# Fitting a minibinder to the sheet of ThiS

How can a binder cover exposed hydrophobic side chains while accommodating the charges beside them? That is the problem posed by this site on the thiamine biosynthesis protein ThiS from Thermodesulfobacteriota, where strands and loops place nonpolar residues next to glutamates.

Target sequence: MIVKLNGKDAELSGKTTVLGLLESRNLPPESVVVEINMEIIPAENYGSTEINDGDHLEILRFVGGG

Starting minibinder, 81 residues: NPPPSPAEIEMRRARWRRIVDALIEQGGLTGTDEDDAAIDEMIAAFGEATRQQKLAYLDELRARFGGDLGYVLQALHDFLQ

Every structure and binding effect described here is inferred by computation, not observed in an experiment. Each trial makes substitutions in the parent, the best binder so far, and is judged against it.

## Trial 1: R18M/L29I

Q: R18, in binder helix 1, hydrogen-bonds to the backbone of target M38, while loop residue L29 grazes target F62. What does R18M/L29I do?

A: Predicted binding is weaker. M18 only brushes target M38 and I40, and I29 has no lasting contact. Methionine's side chain cannot donate the hydrogen bond, a plausible cost, though either substitution could be responsible.

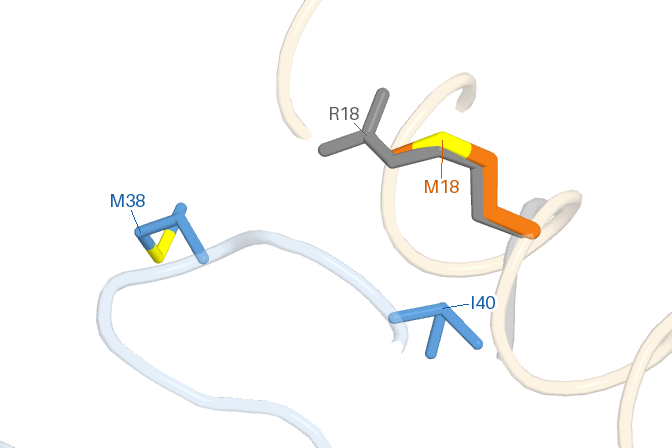
R18M beside target M38 and I40, with the old side chain gray, the new one orange and target residues blue. Dashes in these pictures mark polar contacts in a single prediction; a bond that most other predictions lack is treated as absent in the text.

## Trial 2: A22S/F79I

Q: A22 in helix 1 rests on target V33 and I40, and F79 in helix 4 on target E58 and L60. How does A22S/F79I fare?

A: It is predicted to destabilize the complex. S22 hardly meets its partners, I79 lies against target L60 and F62, and neighboring contacts rearrange. A hydroxyl may suit the nonpolar patch poorly, but its effect is not isolated.

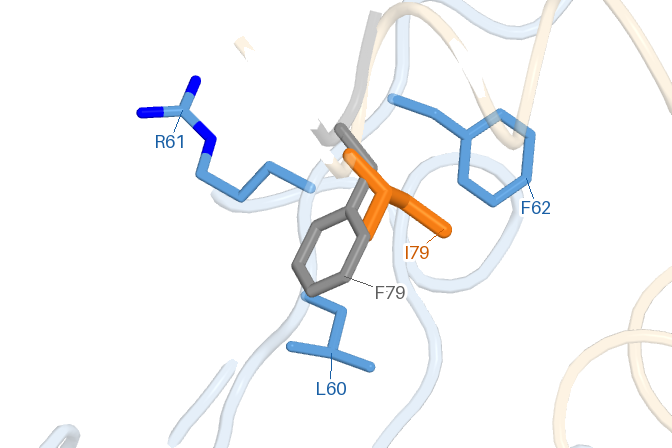
F79I near target L60 and F62, with the old binder overlaid on the new pose.

## Trial 3: I19F/Y71W

Q: I19 in helix 1 contacts target L60, and Y71 in helix 4 contacts target G64. What if both grow, through I19F/Y71W?

A: Predicted binding is much weaker, and the binder cannot be placed reliably. Either larger side chain might crowd the interface.

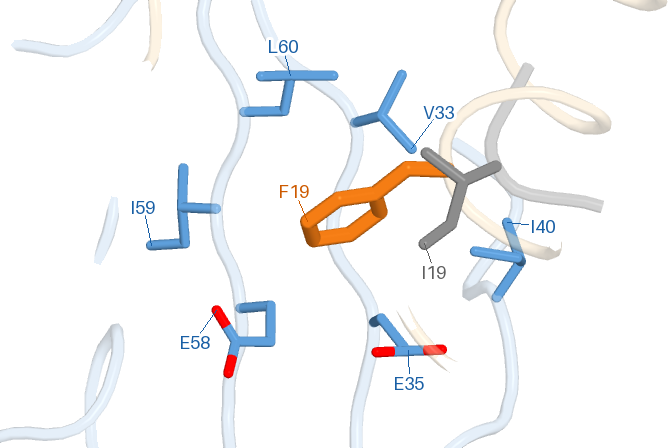
I19F among target V33, E35, I40 and L60.

## Trial 4: I19T/L76R

Q: Binder I19 leans on target L60, which L76 in helix 4 just reaches. What follows from I19T/L76R?

A: The pair is predicted to destabilize the complex greatly. No dependable arrangement emerges, perhaps because polar groups make poor neighbors for the target's leucine.

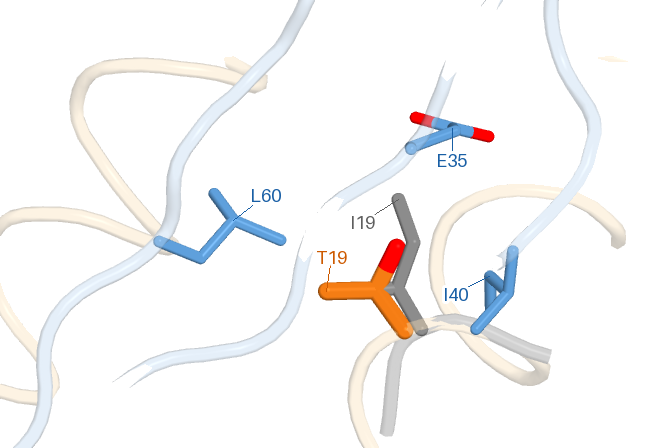
I19T with target E35, I40 and L60.

## Trial 5: R15K/Y71S

Q: R15 in helix 1 forms a salt bridge with target E35 and touches target M38, while binder Y71 meets target G64. What about R15K/Y71S?

A: Predicted binding is far weaker, with the binding geometry unresolved. Lysine keeps the charge, so arginine's reach and multiple hydrogen-bond donors may matter, although Y71S could contribute.

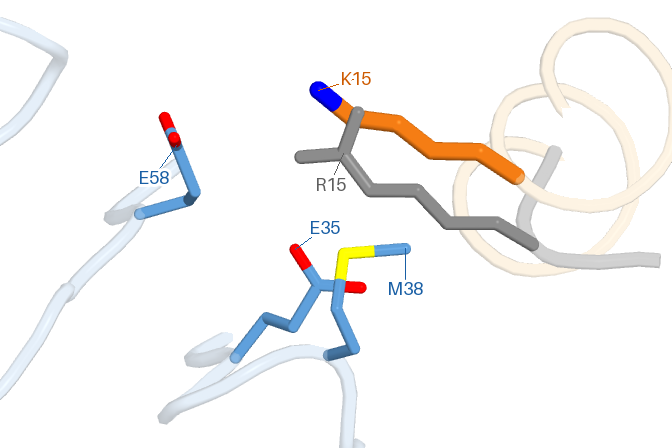
R15K near target E35, M38 and E58.

## Trial 6: R15L/R18M

Q: Binder R15 pairs with target E35, and binder R18 with the backbone of target M38. What happens when R15L/R18M makes both nonpolar?

A: A large destabilization is predicted, leaving no trustworthy pose. Neither replacement can supply those polar interactions, which probably explains the loss.

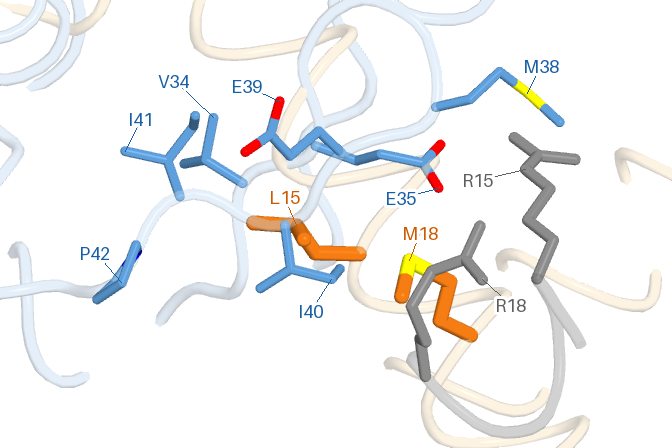
R15L/R18M overlaid on the parent's pose, near target E35, M38 and I40.

## Trial 7: V72R

Q: V72 in helix 4 has no persistent target contact. Does V72R matter?

A: Predicted binding becomes much weaker, and the binder's placement is uncertain. Lost contacts cannot explain this; a long, charged side chain may disturb the binder's own packing.

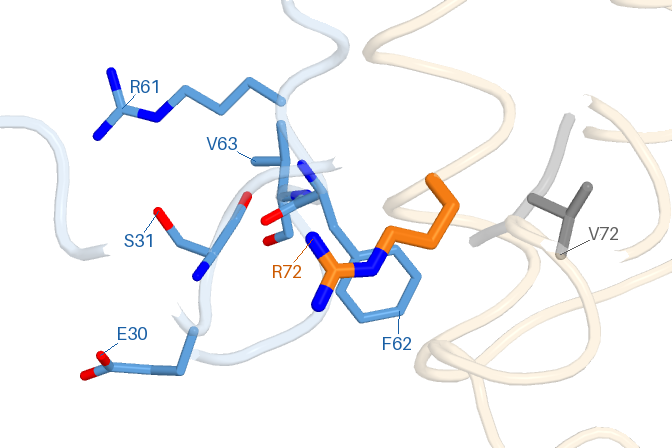
V72R overlaid on the parent's pose, near target R61, F62 and V63.

## Trial 8: G27M

Q: G27 in helix 1 skims target F62. What does G27M bring?

A: It is predicted to stabilize the complex and is carried forward. M27 settles against target F62, and binder Y71 adds target G65, though binder Q26 loses target E30. Flexible methionine likely covers aromatic surface that glycine leaves exposed.

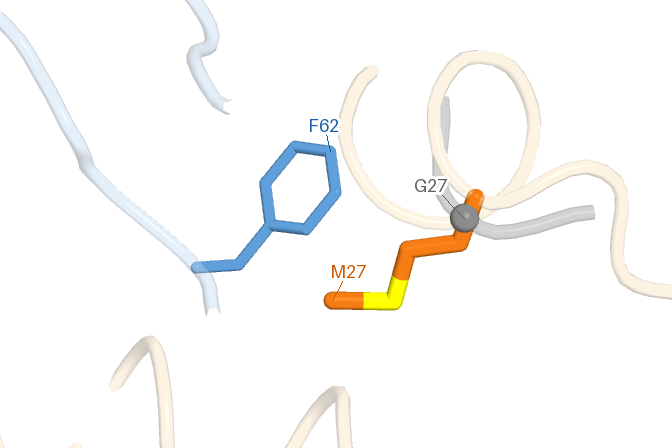
G27M beside target F62.

## Trial 9: Q26W

Q: Q26 in helix 1 hydrogen-bonds to the target backbone at P29 and V32 and touches target V33 and F62. How does Q26W compare?

A: Predicted binding is far weaker, without a credible pose. The rigid indole may be too bulky here.

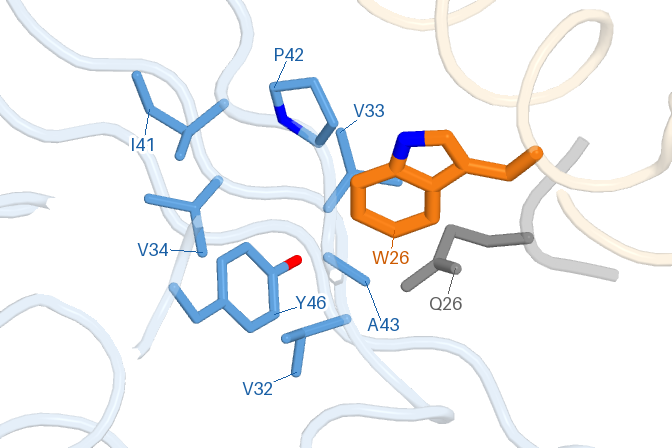
Q26W near target V32, V33 and Y46.

## Trial 10: I19L/F79V

Q: Binder I19 and F79 share target L60, and F79 also meets target E58. What comes of I19L/F79V?

A: The complex is predicted to be much less stable, and its geometry is unclear. Both positions remain nonpolar, suggesting that size or shape also counts.

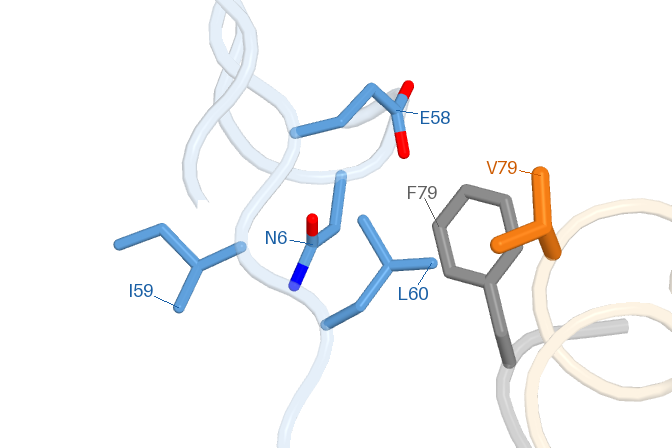
F79V near target E58 and L60.

## Trial 11: Q26A/F79Y

Q: Binder Q26 bonds to the target backbone, while binder F79 lies on target E58 and L60. Where does Q26A/F79Y lead?

A: Predicted binding is stronger, and both substitutions enter the parent. A26 retains only target F62, whereas Y79 keeps the ring's contacts and hydrogen-bonds to target E58. That bond may help, but the credit cannot be divided.

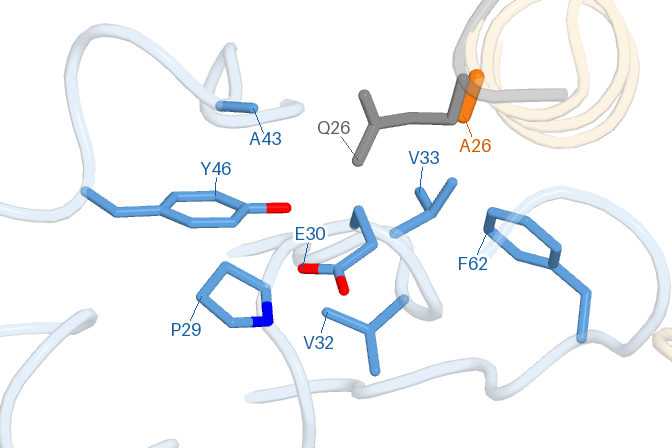
Q26A among target P29, V32, V33 and F62.

## Trial 12: G31M

Q: G31, in a binder loop, makes no sustained target contact. What is the effect of G31M?

A: It is predicted to stabilize the complex and is retained. M31 also lacks a regular partner, but binder R15 gains packing against target E35, and binder R18 recovers its backbone bond to target M38. The benefit seems indirect, possibly through a less flexible loop.

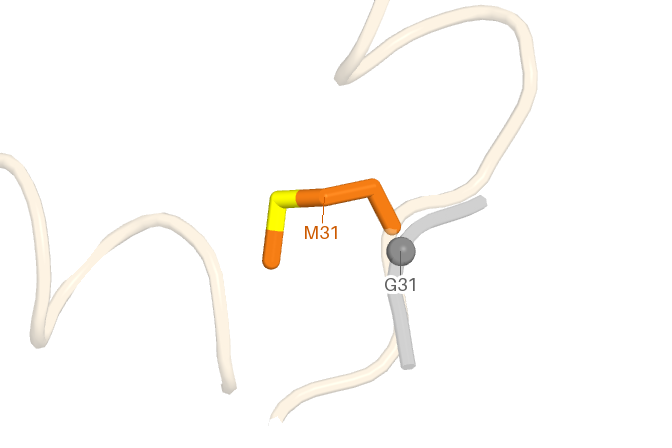
G31M, with no target residue close enough to draw.

## Trial 13: A26L

Q: Binder A26 touches target F62. What does the larger side chain of A26L do?

A: Predicted binding weakens. L26 still meets target F62, so the contacts offer no explanation, though space may be limited.

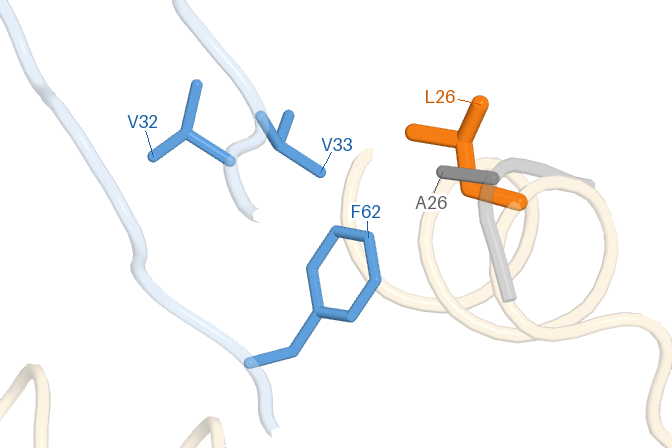
A26L with target V32, V33 and F62.

## Trial 14: M27V/Y79H

Q: Binder M27 covers target F62, while binder Y79 bonds to target E58 and rests on target L60. How does M27V/Y79H perform?

A: It is predicted to destabilize the complex severely. Both replacements keep those contacts, while binder Y71 loses target G65, which hardly accounts for so large a drop. The smaller side chains may fill the interface less well.

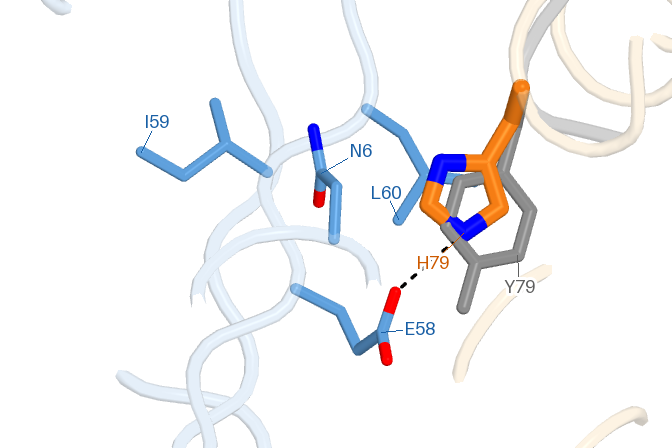
Y79H beside target E58 and L60.

## Trial 15: A22Y

Q: Binder A22 sits against target V33 and I40. What changes with A22Y?

A: Predicted binding is much weaker, even though Y22 keeps both partners and hydrogen-bonds to the backbone of target A43. The ring may prevent helix 1 from seating closely.

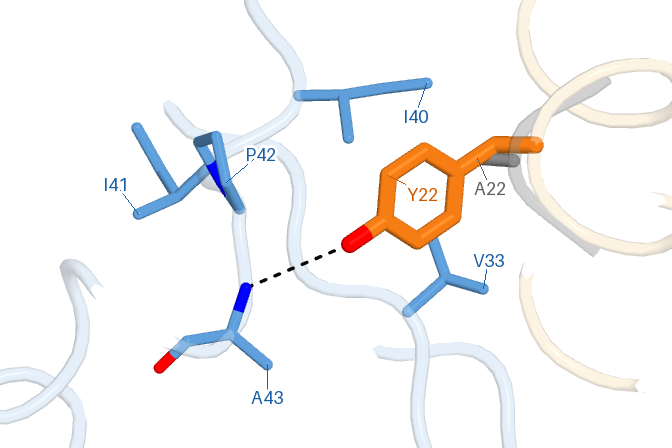
A22Y near target V33, I40 and A43.

## Trial 16: Y71K/A75T

Q: In helix 4, Y71 lies along target G64 and G65, and A75 meets target F62. What results from Y71K/A75T?

A: Predicted binding is about the same, and the parent stays. K71 has no enduring contact, T75 keeps target F62, and binder L23 loses it. These losses appear inexpensive or offset.

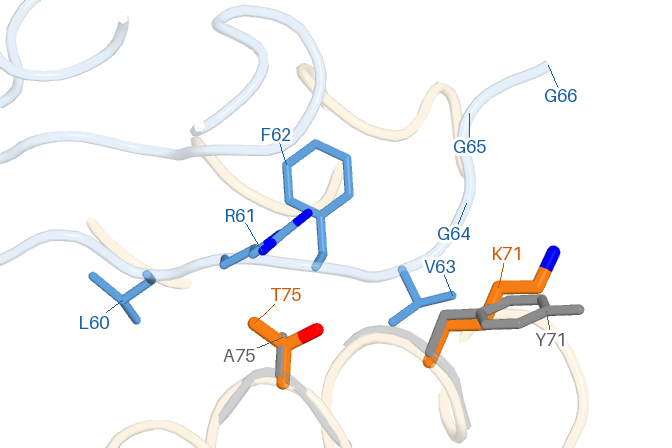
Y71K/A75T near target F62, G64 and G65.

## Trial 17: Y71K

Q: With binder Y71 again on target G64 and G65, what does Y71K do alone?

A: Predicted stability is essentially unchanged, so the parent keeps tyrosine. Lysine gives up both glycine contacts, suggesting that this probably mobile target tail contributes little.

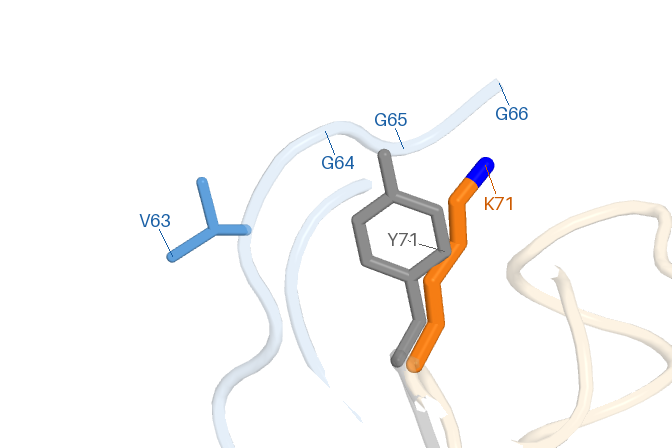
Y71K beside target V63 through G66.

## Trial 18: I19L/A22S

Q: Binder I19 now only grazes target E35, I40 and L60, while binder A22 contacts target V33 and I40. What about I19L/A22S?

A: Weaker binding is predicted. L19 and binder L23 both press against target L60, and S22 retains its partners, so contacts do not explain the result. Burying serine's hydroxyl could be costly, as could reshaping position 19.

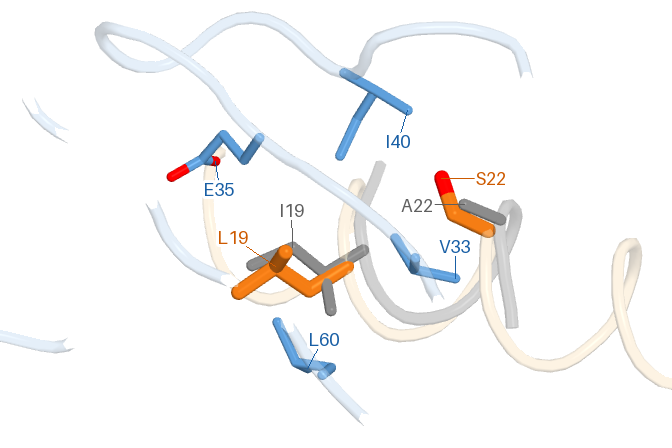
I19L/A22S with target V33, E35, I40 and L60.

## What ThiS wants from a binder

The best design carries Q26A/G27M/G31M/F79Y, and its predicted binding is far stronger than the start's, with a confidently modelled interface.

Final sequence: NPPPSPAEIEMRRARWRRIVDALIEAMGLTMTDEDDAAIDEMIAAFGEATRQQKLAYLDELRARFGGDLGYVLQALHDYLQ

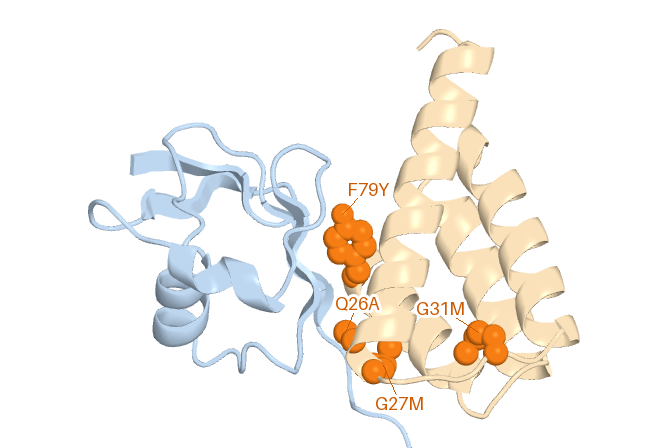
The final complex, with the target pale blue, the binder pale orange and side chains that differ from the start as orange spheres.

The predictions favor a closely fitted nonpolar center. Binder A22 provides a small side chain against target V33 and I40, while binder L23, A26, M27 and A75 surround target F62. Methionine is preferred to glycine at binder position 27 and, apparently indirectly, at 31.

Around that center, they favor polar partners: binder R15 for target E35, binder R18 for the backbone of target M38, and binder Y79 for target E58, with its ring over target L60. These preferences rest on paired substitutions. Binder position 71 accepts either tyrosine or lysine.

On the binder, the predictions argue against bulk at 22 or 26 and arginine at 72. More tentatively, they discourage replacing I19, R15 or R18, putting serine at 22, or shrinking the side chain at 79.